# Designing a nanobody against a HicB antitoxin

The target is a bacterial HicB family antitoxin from a type II toxin-antitoxin system.

Target sequence: MNTLTYKGYCGRFAYDPEADIFHGQVLHLADMITFQGRSIDALKQALADSVEDYLEFCAEEGKTPEKPYSGRFNVRLSPKVHQRIALEAARDGVSLNTWVAQALSKAVARHP

Starting nanobody binder, numbered sequentially: QLQLVESGGGLVQAGGSLRLSCTASGRTALMGWFRQGPGKEREFVASIYWSGELTYYADSVKGRFTISRDNAKNTLYLQMNSLKSEDTAVYYCAKINAFLPAPGLQTVGGVRVWGKGTRVTVSS

This is the structural model for those sequences.
Amino acid sequence: MNTLTYKGYCGRFAYDPEADIFHGQVLHLADMITFQGRSIDALKQALADSVEDYLEFCAEEGKTPEKPYSGRFNVRLSPKVHQRIALEAARDGVSLNTWVAQALSKAVARHP
Amino acid sequence: QLQLVESGGGLVQAGGSLRLSCTASGRTALMGWFRQGPGKEREFVASIYWSGELTYYADSVKGRFTISRDNAKNTLYLQMNSLKSEDTAVYYCAKINAFLPAPGLQTVGGVRVWGKGTRVTVSS
């Protein structure tokens, strides 16, 4: 697993043996955010520097920085599962969205 | 507001050496030197990342010029050795977009902040 994270931005990196350097790019953005380094410590600093530089650039240009995760997404479920979770949400007195969000939060808390 | 202040320019004889300095008023992830010779467009000379491990040089200066930085002082250096008449130019310190791919680091389009420049004249 070749990833690093800074301020919610996740970067994937790989070693380039010809240049003897690690190259990385932040995932899930249309904007290109890259970083490089010859050690893992240098890569962590480079990711932080590139993200901070990107954020500064966005502020200077009046551009809202892209976020890799909005908290909104679509999921496709079988009709059977959809019905079951709707019933569970109703039993618990919460909206389907709230029930799903709580269930997912619990699921990811088990995998720190 | 980031400010870049160059110093160290001057008159030097061919074959000589000169060291340029640039002090930044704040932290910068990627800095570099550009130059503009008489009647020429501004061109890339060298760049260096915050870590100091990654440096890039234009082919015309490789082996003769060395870029370095002192992060404690927020200062960028360009050591210029074996100077030639074609090195005569106004040299500009620059803050460059660090998040762009490496090829974009070598163009004026990637520069966000320019210094005022320092003149280097190499006499024969």

All structures and mutation effects here are computed predictions, not measurements.

## Design 1: p.Ala98Pro, p.Phe99Gly, p.Gly104Leu

Q: Binder Ala98 touches target Asp53, and Gly104 has no steady partner. Binder Phe99 lies against target Ile33, Ser50, Asp53, Tyr54 and Phe57. What happens when all three change?

A: The design scores above the start and becomes the running best. Gly99 keeps the backbone hydrogen bonds to target Thr34, while Pro98's backbone bonds to target Ser50. Proline may stiffen the loop, offsetting the lost packing.

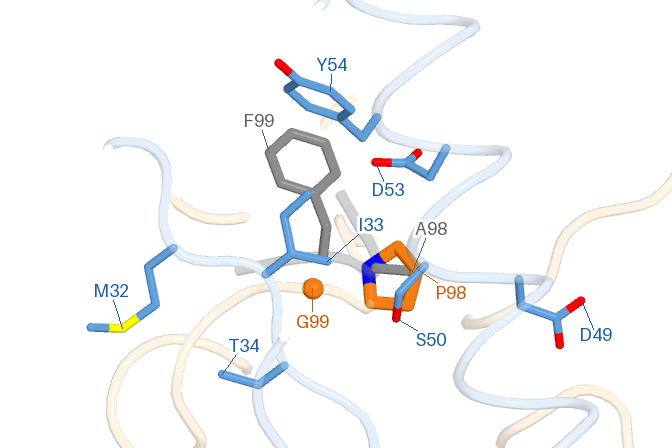
Binder p.Phe99Gly and p.Ala98Pro, old side chains gray and new orange, near target Thr34, Ser50 and Asp53 in blue. In every panel, a dashed line is a polar contact in that particular model; the description keeps to bonds found in a majority of the models.

## Design 2: p.Glu53Asp, p.Asn97Arg, p.Gly99Ser

Q: Binder Glu53 rests on target Arg38, Asn97 grazes target Asp53, and Gly99 pairs with target Thr34. How do their replacements fare?

A: They score above the running best and are kept. Arg97 forms a salt bridge with target Asp53 and leans on target Phe57. Ser99 hydrogen-bonds to that aspartate, and binder Asp53's backbone to target Arg38. Satisfying the helix's carboxylate probably helps.

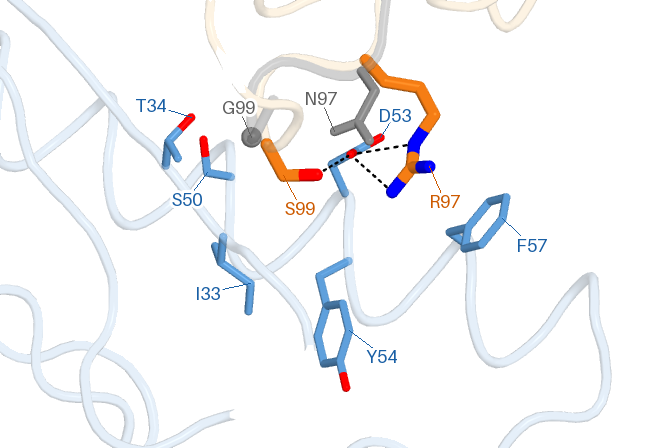
Binder p.Gly99Ser and p.Asn97Arg near target Thr34, Asp53 and Phe57.

## Design 3: p.Trp50His, p.Arg97Phe

Q: Binder Trp50 has no steady contact, while Arg97 meets target Asp53 and Phe57. Do histidine and phenylalanine suit these sites?

A: The pair scores far below the running best. Phe97 still touches target Phe57, but the salt bridge is gone, a likely cost.

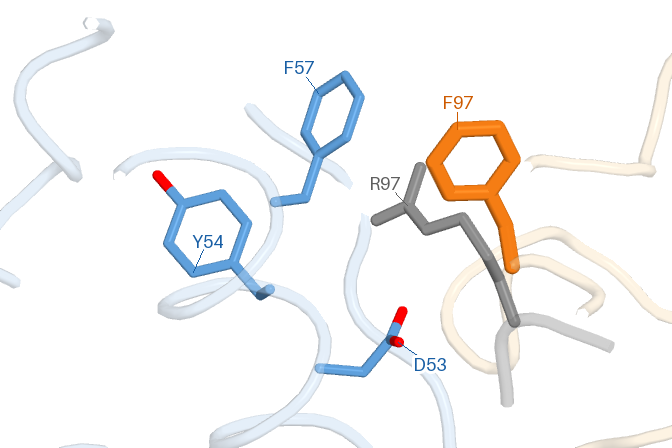
Binder p.Arg97Phe near target Asp53 and Phe57.

## Design 4: p.Tyr56Gln, p.Pro98His

Q: Binder Tyr56 hydrogen-bonds to target Gln36, and Pro98 contacts target Ser50 and Asp53. What follows from replacing both?

A: This design scores far below the running best, with no reliable placement. Losing proline's rigidity may contribute.

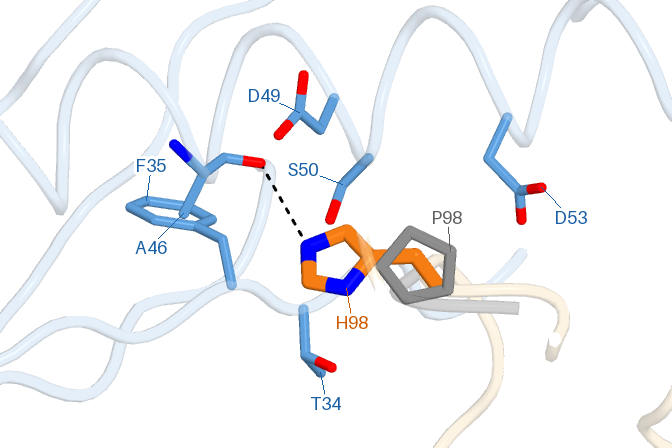
Binder p.Pro98His near target Asp49, Ser50 and Asp53.

## Design 5: p.Asp53Glu, p.Arg112Lys

Q: Binder Asp53 contacts target Arg38, and Arg112 pairs with target Asp53, Glu56 and Glu60. Do charge-preserving swaps matter?

A: They score below the running best. Binder Glu53 switches to target Ser39, and Lys112 loses target Asp53. Shape seems to count alongside charge.

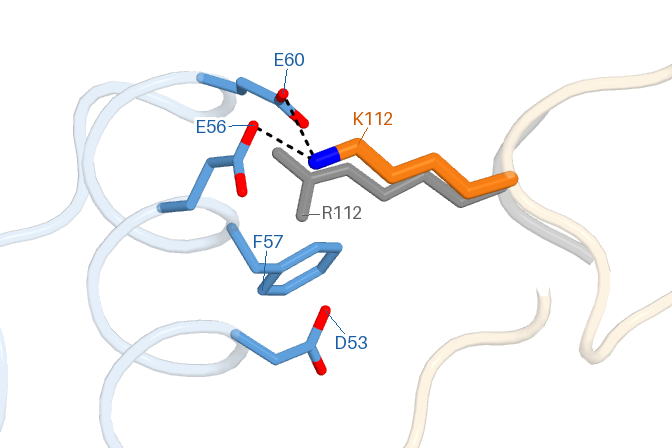
Binder p.Arg112Lys near target Asp53, Glu56 and Glu60.

## Design 6: p.Tyr49His, p.Pro98Arg

Q: Binder Tyr49 hydrogen-bonds to target Gln36, and Pro98 sits against target Asp53. Does the acidic helix welcome another arginine?

A: The design scores far below the running best. Its pose is uncertain, so contacts cannot explain why.

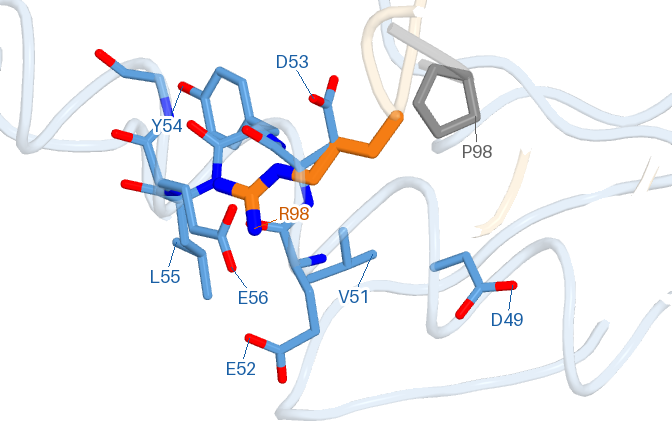
Binder p.Pro98Arg, laid onto the earlier pose, near target Asp49 and Asp53.

## Design 7: p.Asp53Ile, p.Tyr56Trp

Q: Binder Asp53 and Tyr56 hydrogen-bond to target Arg38 and Gln36, respectively. What do more hydrophobic residues bring?

A: They score far below the running best, without a dependable pose. They may suit these polar partners poorly.

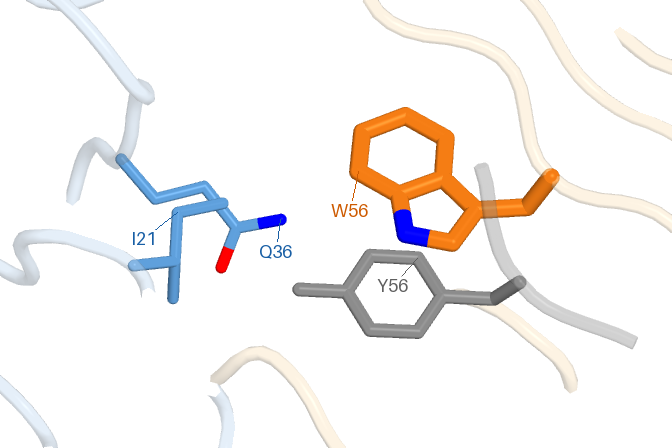
Binder p.Tyr56Trp near target Ile21 and Gln36.

## Design 8: p.Asp53Gly, p.Pro98Val, p.Ser99Gly

Q: Binder Asp53 touches target Arg38, while Pro98 and Ser99 meet target Ser50 and Asp53. How do glycines and valine compare?

A: They score below the running best. The Arg38 contact disappears, along with the hydrogen bonds from positions 98 and 99 to the target helix. Added flexibility may also hurt.

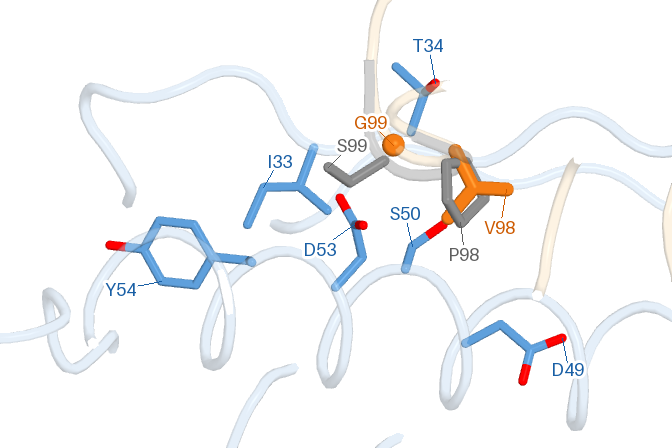
Binder p.Ser99Gly and p.Pro98Val near target Thr34, Ser50 and Asp53.

## Design 9: p.Asp53Glu, p.Arg97Leu

Q: Binder Asp53 meets target Arg38, and Arg97 pairs with target Asp53. What if the acid lengthens and the arginine turns nonpolar?

A: The result scores far below the running best and cannot be placed reliably. Leucine's inability to form a salt bridge is a plausible cause.

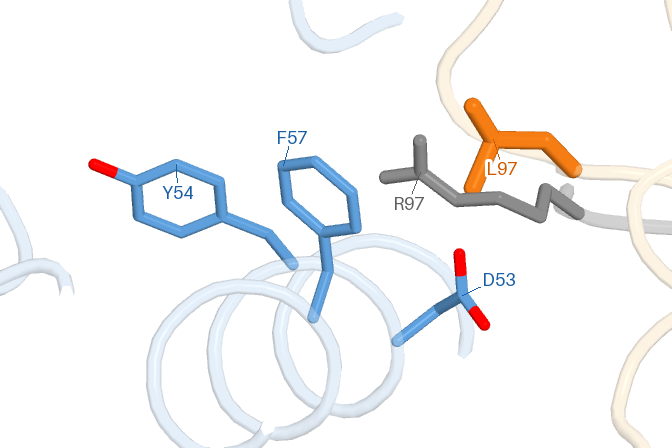
Binder p.Arg97Leu near target Asp53 and Phe57.

## Design 10: p.Asp53Lys, p.Leu54Asn, p.Ser99Arg

Q: Binder Asp53, Leu54 and Ser99 touch target Arg38, Gln36 and Thr34, respectively. What does a more positive surface do?

A: It scores far below the running best. The binder shifts, and Arg99 leaves target Thr34 for a salt bridge with target Asp31. Arginine may not fit serine's site.

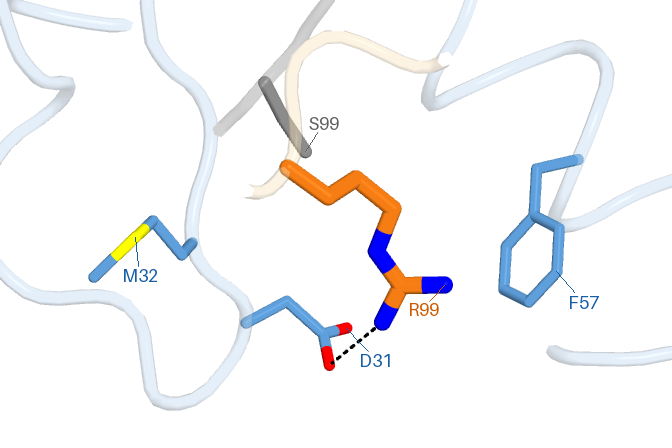
Binder p.Ser99Arg near target Asp31 and Met32, with the old binder laid onto the new pose.

## Design 11: p.Tyr49Arg, p.Leu54Ile, p.Ser99Asp

Q: Binder Tyr49 and Leu54 contact target Gln36, and Ser99 hydrogen-bonds to target Asp53. How does this trio of mutations fare?

A: It scores far below the running best, and no trustworthy pose emerges. Asp99 might repel the target's aspartate.

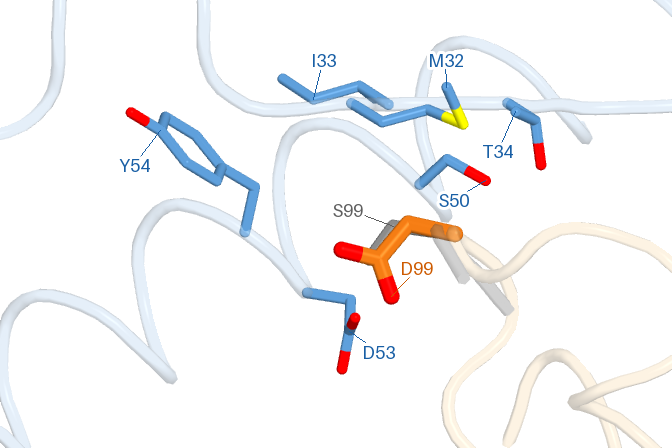
Binder p.Ser99Asp, laid onto the earlier pose, near target Thr34 and Asp53.

## Design 12: p.Arg27His, p.Asp53Glu, p.Ser99Tyr

Q: Binder Arg27 pairs with target Asp49, binder Asp53 touches target Arg38, and Ser99 bonds to target Asp53. What comes of changing them together?

A: The design scores far below the running best. Tyr99 reaches target Tyr54 but lacks serine's bond to the aspartate, and binder positions 27 and 97 lose their salt bridges. These polar losses probably outweigh the added packing.

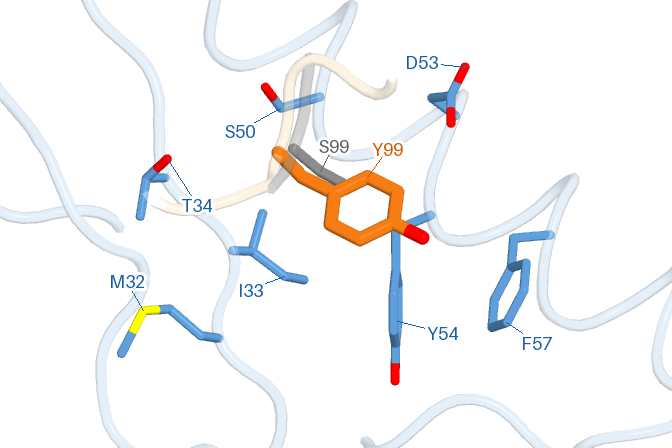
Binder p.Ser99Tyr near target Ile33, Asp53 and Tyr54.

## Design 13: p.Leu105Gln, p.Arg112Ser

Q: Binder Leu105 grazes target Gln36, and Arg112 forms salt bridges with target Asp53, Glu56 and Glu60. How do neutral, polar replacements do?

A: They score above the running best and are carried forward. Ser112 has no steady contact, Gln105 still only grazes, and binder Pro98 and Pro101 gain packing against target Asp49 and Thr34. The contacts do not clearly explain the gain.

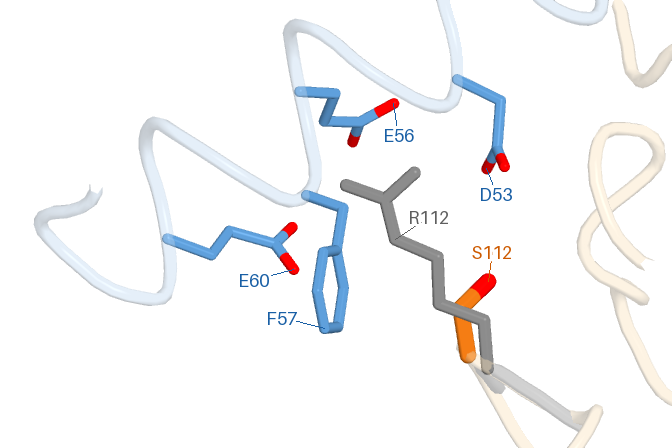
Binder p.Arg112Ser near target Asp53, Glu56 and Glu60.

## Design 14: p.Lys95Arg, p.Arg97Lys

Q: Binder Lys95 pairs with target Glu56, and Arg97 with target Asp53. Can they trade places?

A: The swap scores far below the running best, leaving the pose unresolved. Each site may need a particular reach or geometry.

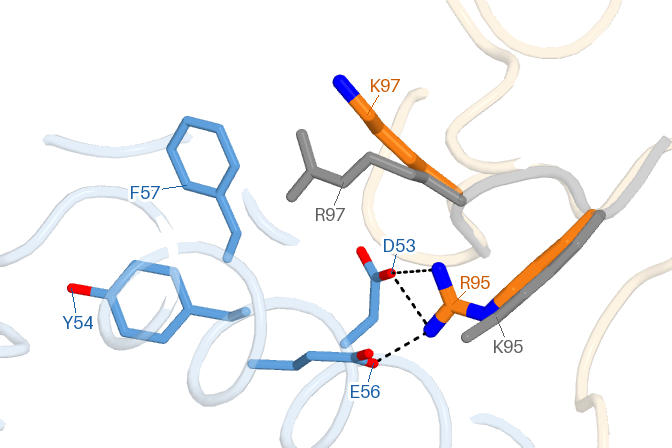
Binder p.Arg97Lys and p.Lys95Arg near target Asp53, Glu56 and Phe57.

## Design 15: p.Ser51Tyr, p.Leu54Tyr, p.Ser99Leu

Q: Binder Ser51 brushes target Ala42, Leu54 rests on target Ile21 and Gln36, and Ser99 bonds to target Asp53. What does extra bulk do?

A: The bulkier design scores far below the running best, with no convincing placement. Crowding or the missing hydroxyl at position 99 could be responsible.

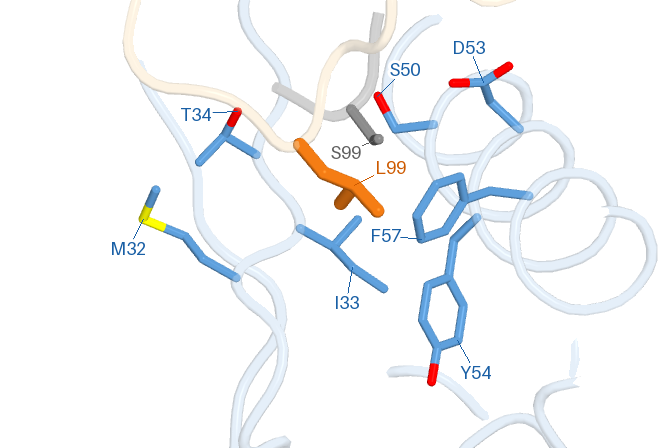
Binder p.Ser99Leu near target Ile33, Ser50 and Asp53.

## Design 16: p.Tyr49Lys, p.Leu54Phe

Q: Binder Tyr49 and Leu54 both lie against target Gln36. How do lysine and phenylalanine compare?

A: They score far below the running best. Lys49 bonds to that glutamine's backbone, and Phe54 touches target Ile21, Gln36 and Arg38. These contacts leave the large drop unexplained.

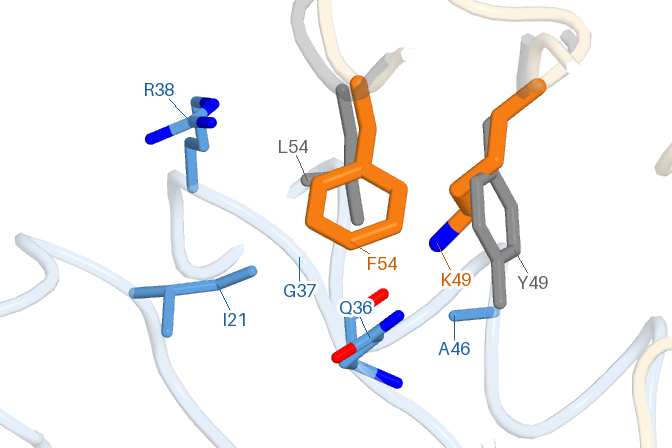
Binder p.Leu54Phe and p.Tyr49Lys near target Ile21, Gln36 and Arg38.

## Design 17: p.Lys95Asp, p.Ala102Val

Q: Binder Lys95 pairs with target Glu56, and Ala102 skims target Gln36. What is the net effect of reversing one's charge and enlarging the other?

A: The design scores below the running best. Val102 packs against the glutamine, but Asp95 loses the salt bridge and may be repelled by the acidic helix.

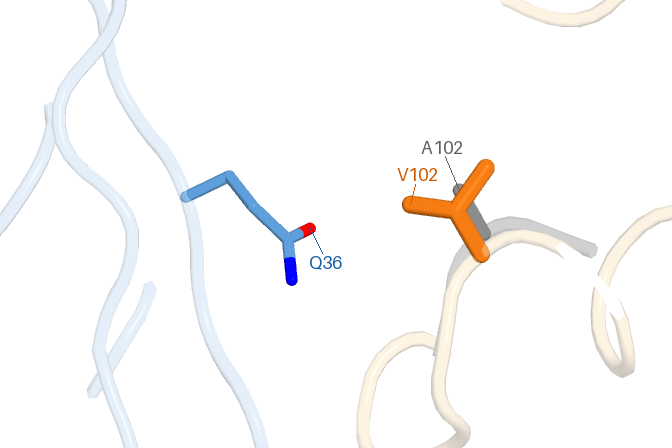
Binder p.Ala102Val near target Gln36.

## Design 18: p.Tyr49Asn, p.Ala102Val

Q: Binder Tyr49 hydrogen-bonds to target Gln36, which Ala102 only skims. How does valine fare with a different companion mutation?

A: This pair scores above the running best and is kept. Asn49 hardly reaches the glutamine, but Val102 packs against it. Binder Trp50, Asp53 and Leu54 gain contacts with target Gln45, Arg38 and Gly37, respectively, suggesting that their loop settles closer.

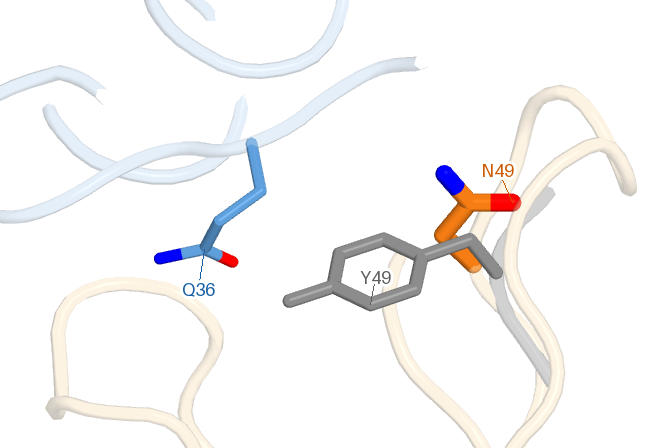
Binder p.Tyr49Asn near target Gln36.

## Design 19: p.Arg97Tyr, p.Ser99Thr

Q: Binder Arg97 and Ser99 both engage target Asp53. Can tyrosine and threonine do that job?

A: They score below the running best. Tyr97 only brushes the aspartate, and Thr99 keeps its bonds to target Thr34 but makes none to the acid. Those losses probably explain the decline.

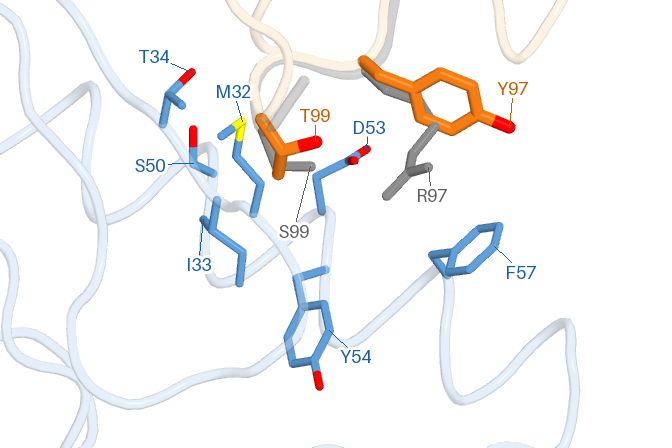
Binder p.Ser99Thr and p.Arg97Tyr near target Thr34, Asp53 and Phe57.

## The final design

Design 18 is the overall best and scores far above the start, with a confidently predicted interface. It accumulates the mutations of designs 1, 2, 13 and 18, with serine superseding glycine at position 99.

Final sequence: QLQLVESGGGLVQAGGSLRLSCTASGRTALMGWFRQGPGKEREFVASINWSGDLTYYADSVKGRFTISRDNAKNTLYLQMNSLKSEDTAVYYCAKIRPSLPVPLQQTVGGVSVWGKGTRVTVSS

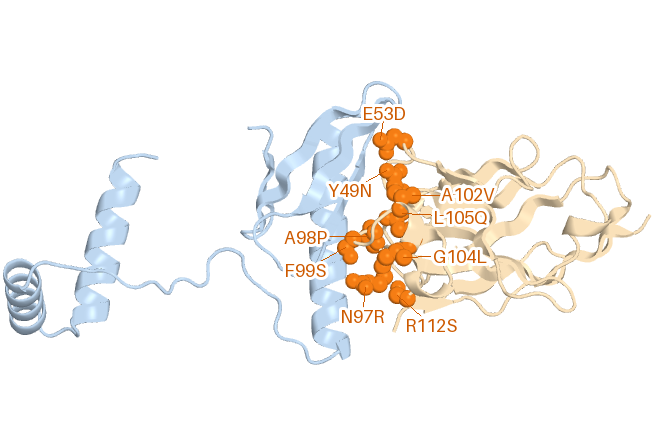
The final complex, target pale blue and binder pale orange, with side chains that differ from the start as orange spheres.

## What this target wants

Because mutations always come in groups here, preferences at single positions are inferences.

Along the target's acidic helix, the predictions favor precisely placed positive charges: binder Arg27, Arg97 and Lys95 opposite target Asp49, Asp53 and Glu56, respectively. The salt bridges of binder Arg112 appear dispensable. At the center, they favor a rigid Pro98 and a small Ser99, which hydrogen-bonds to target Asp53 while its backbone pairs with the target strand at Thr34.

Along that strand, they favor modest hydrophobic side chains, with binder Pro101 on target Met32 and binder Leu54 and Val102 on target Gln36. Nearby, they favor a small, neutral Asn49 in the binder and a short acid at binder position 53 beside target Arg38.

The predictions disfavor designs that replace binder Lys95, Arg97 or Pro98, put bulk or charge at position 99, or bring an aromatic ring to 54 or a basic residue to 49.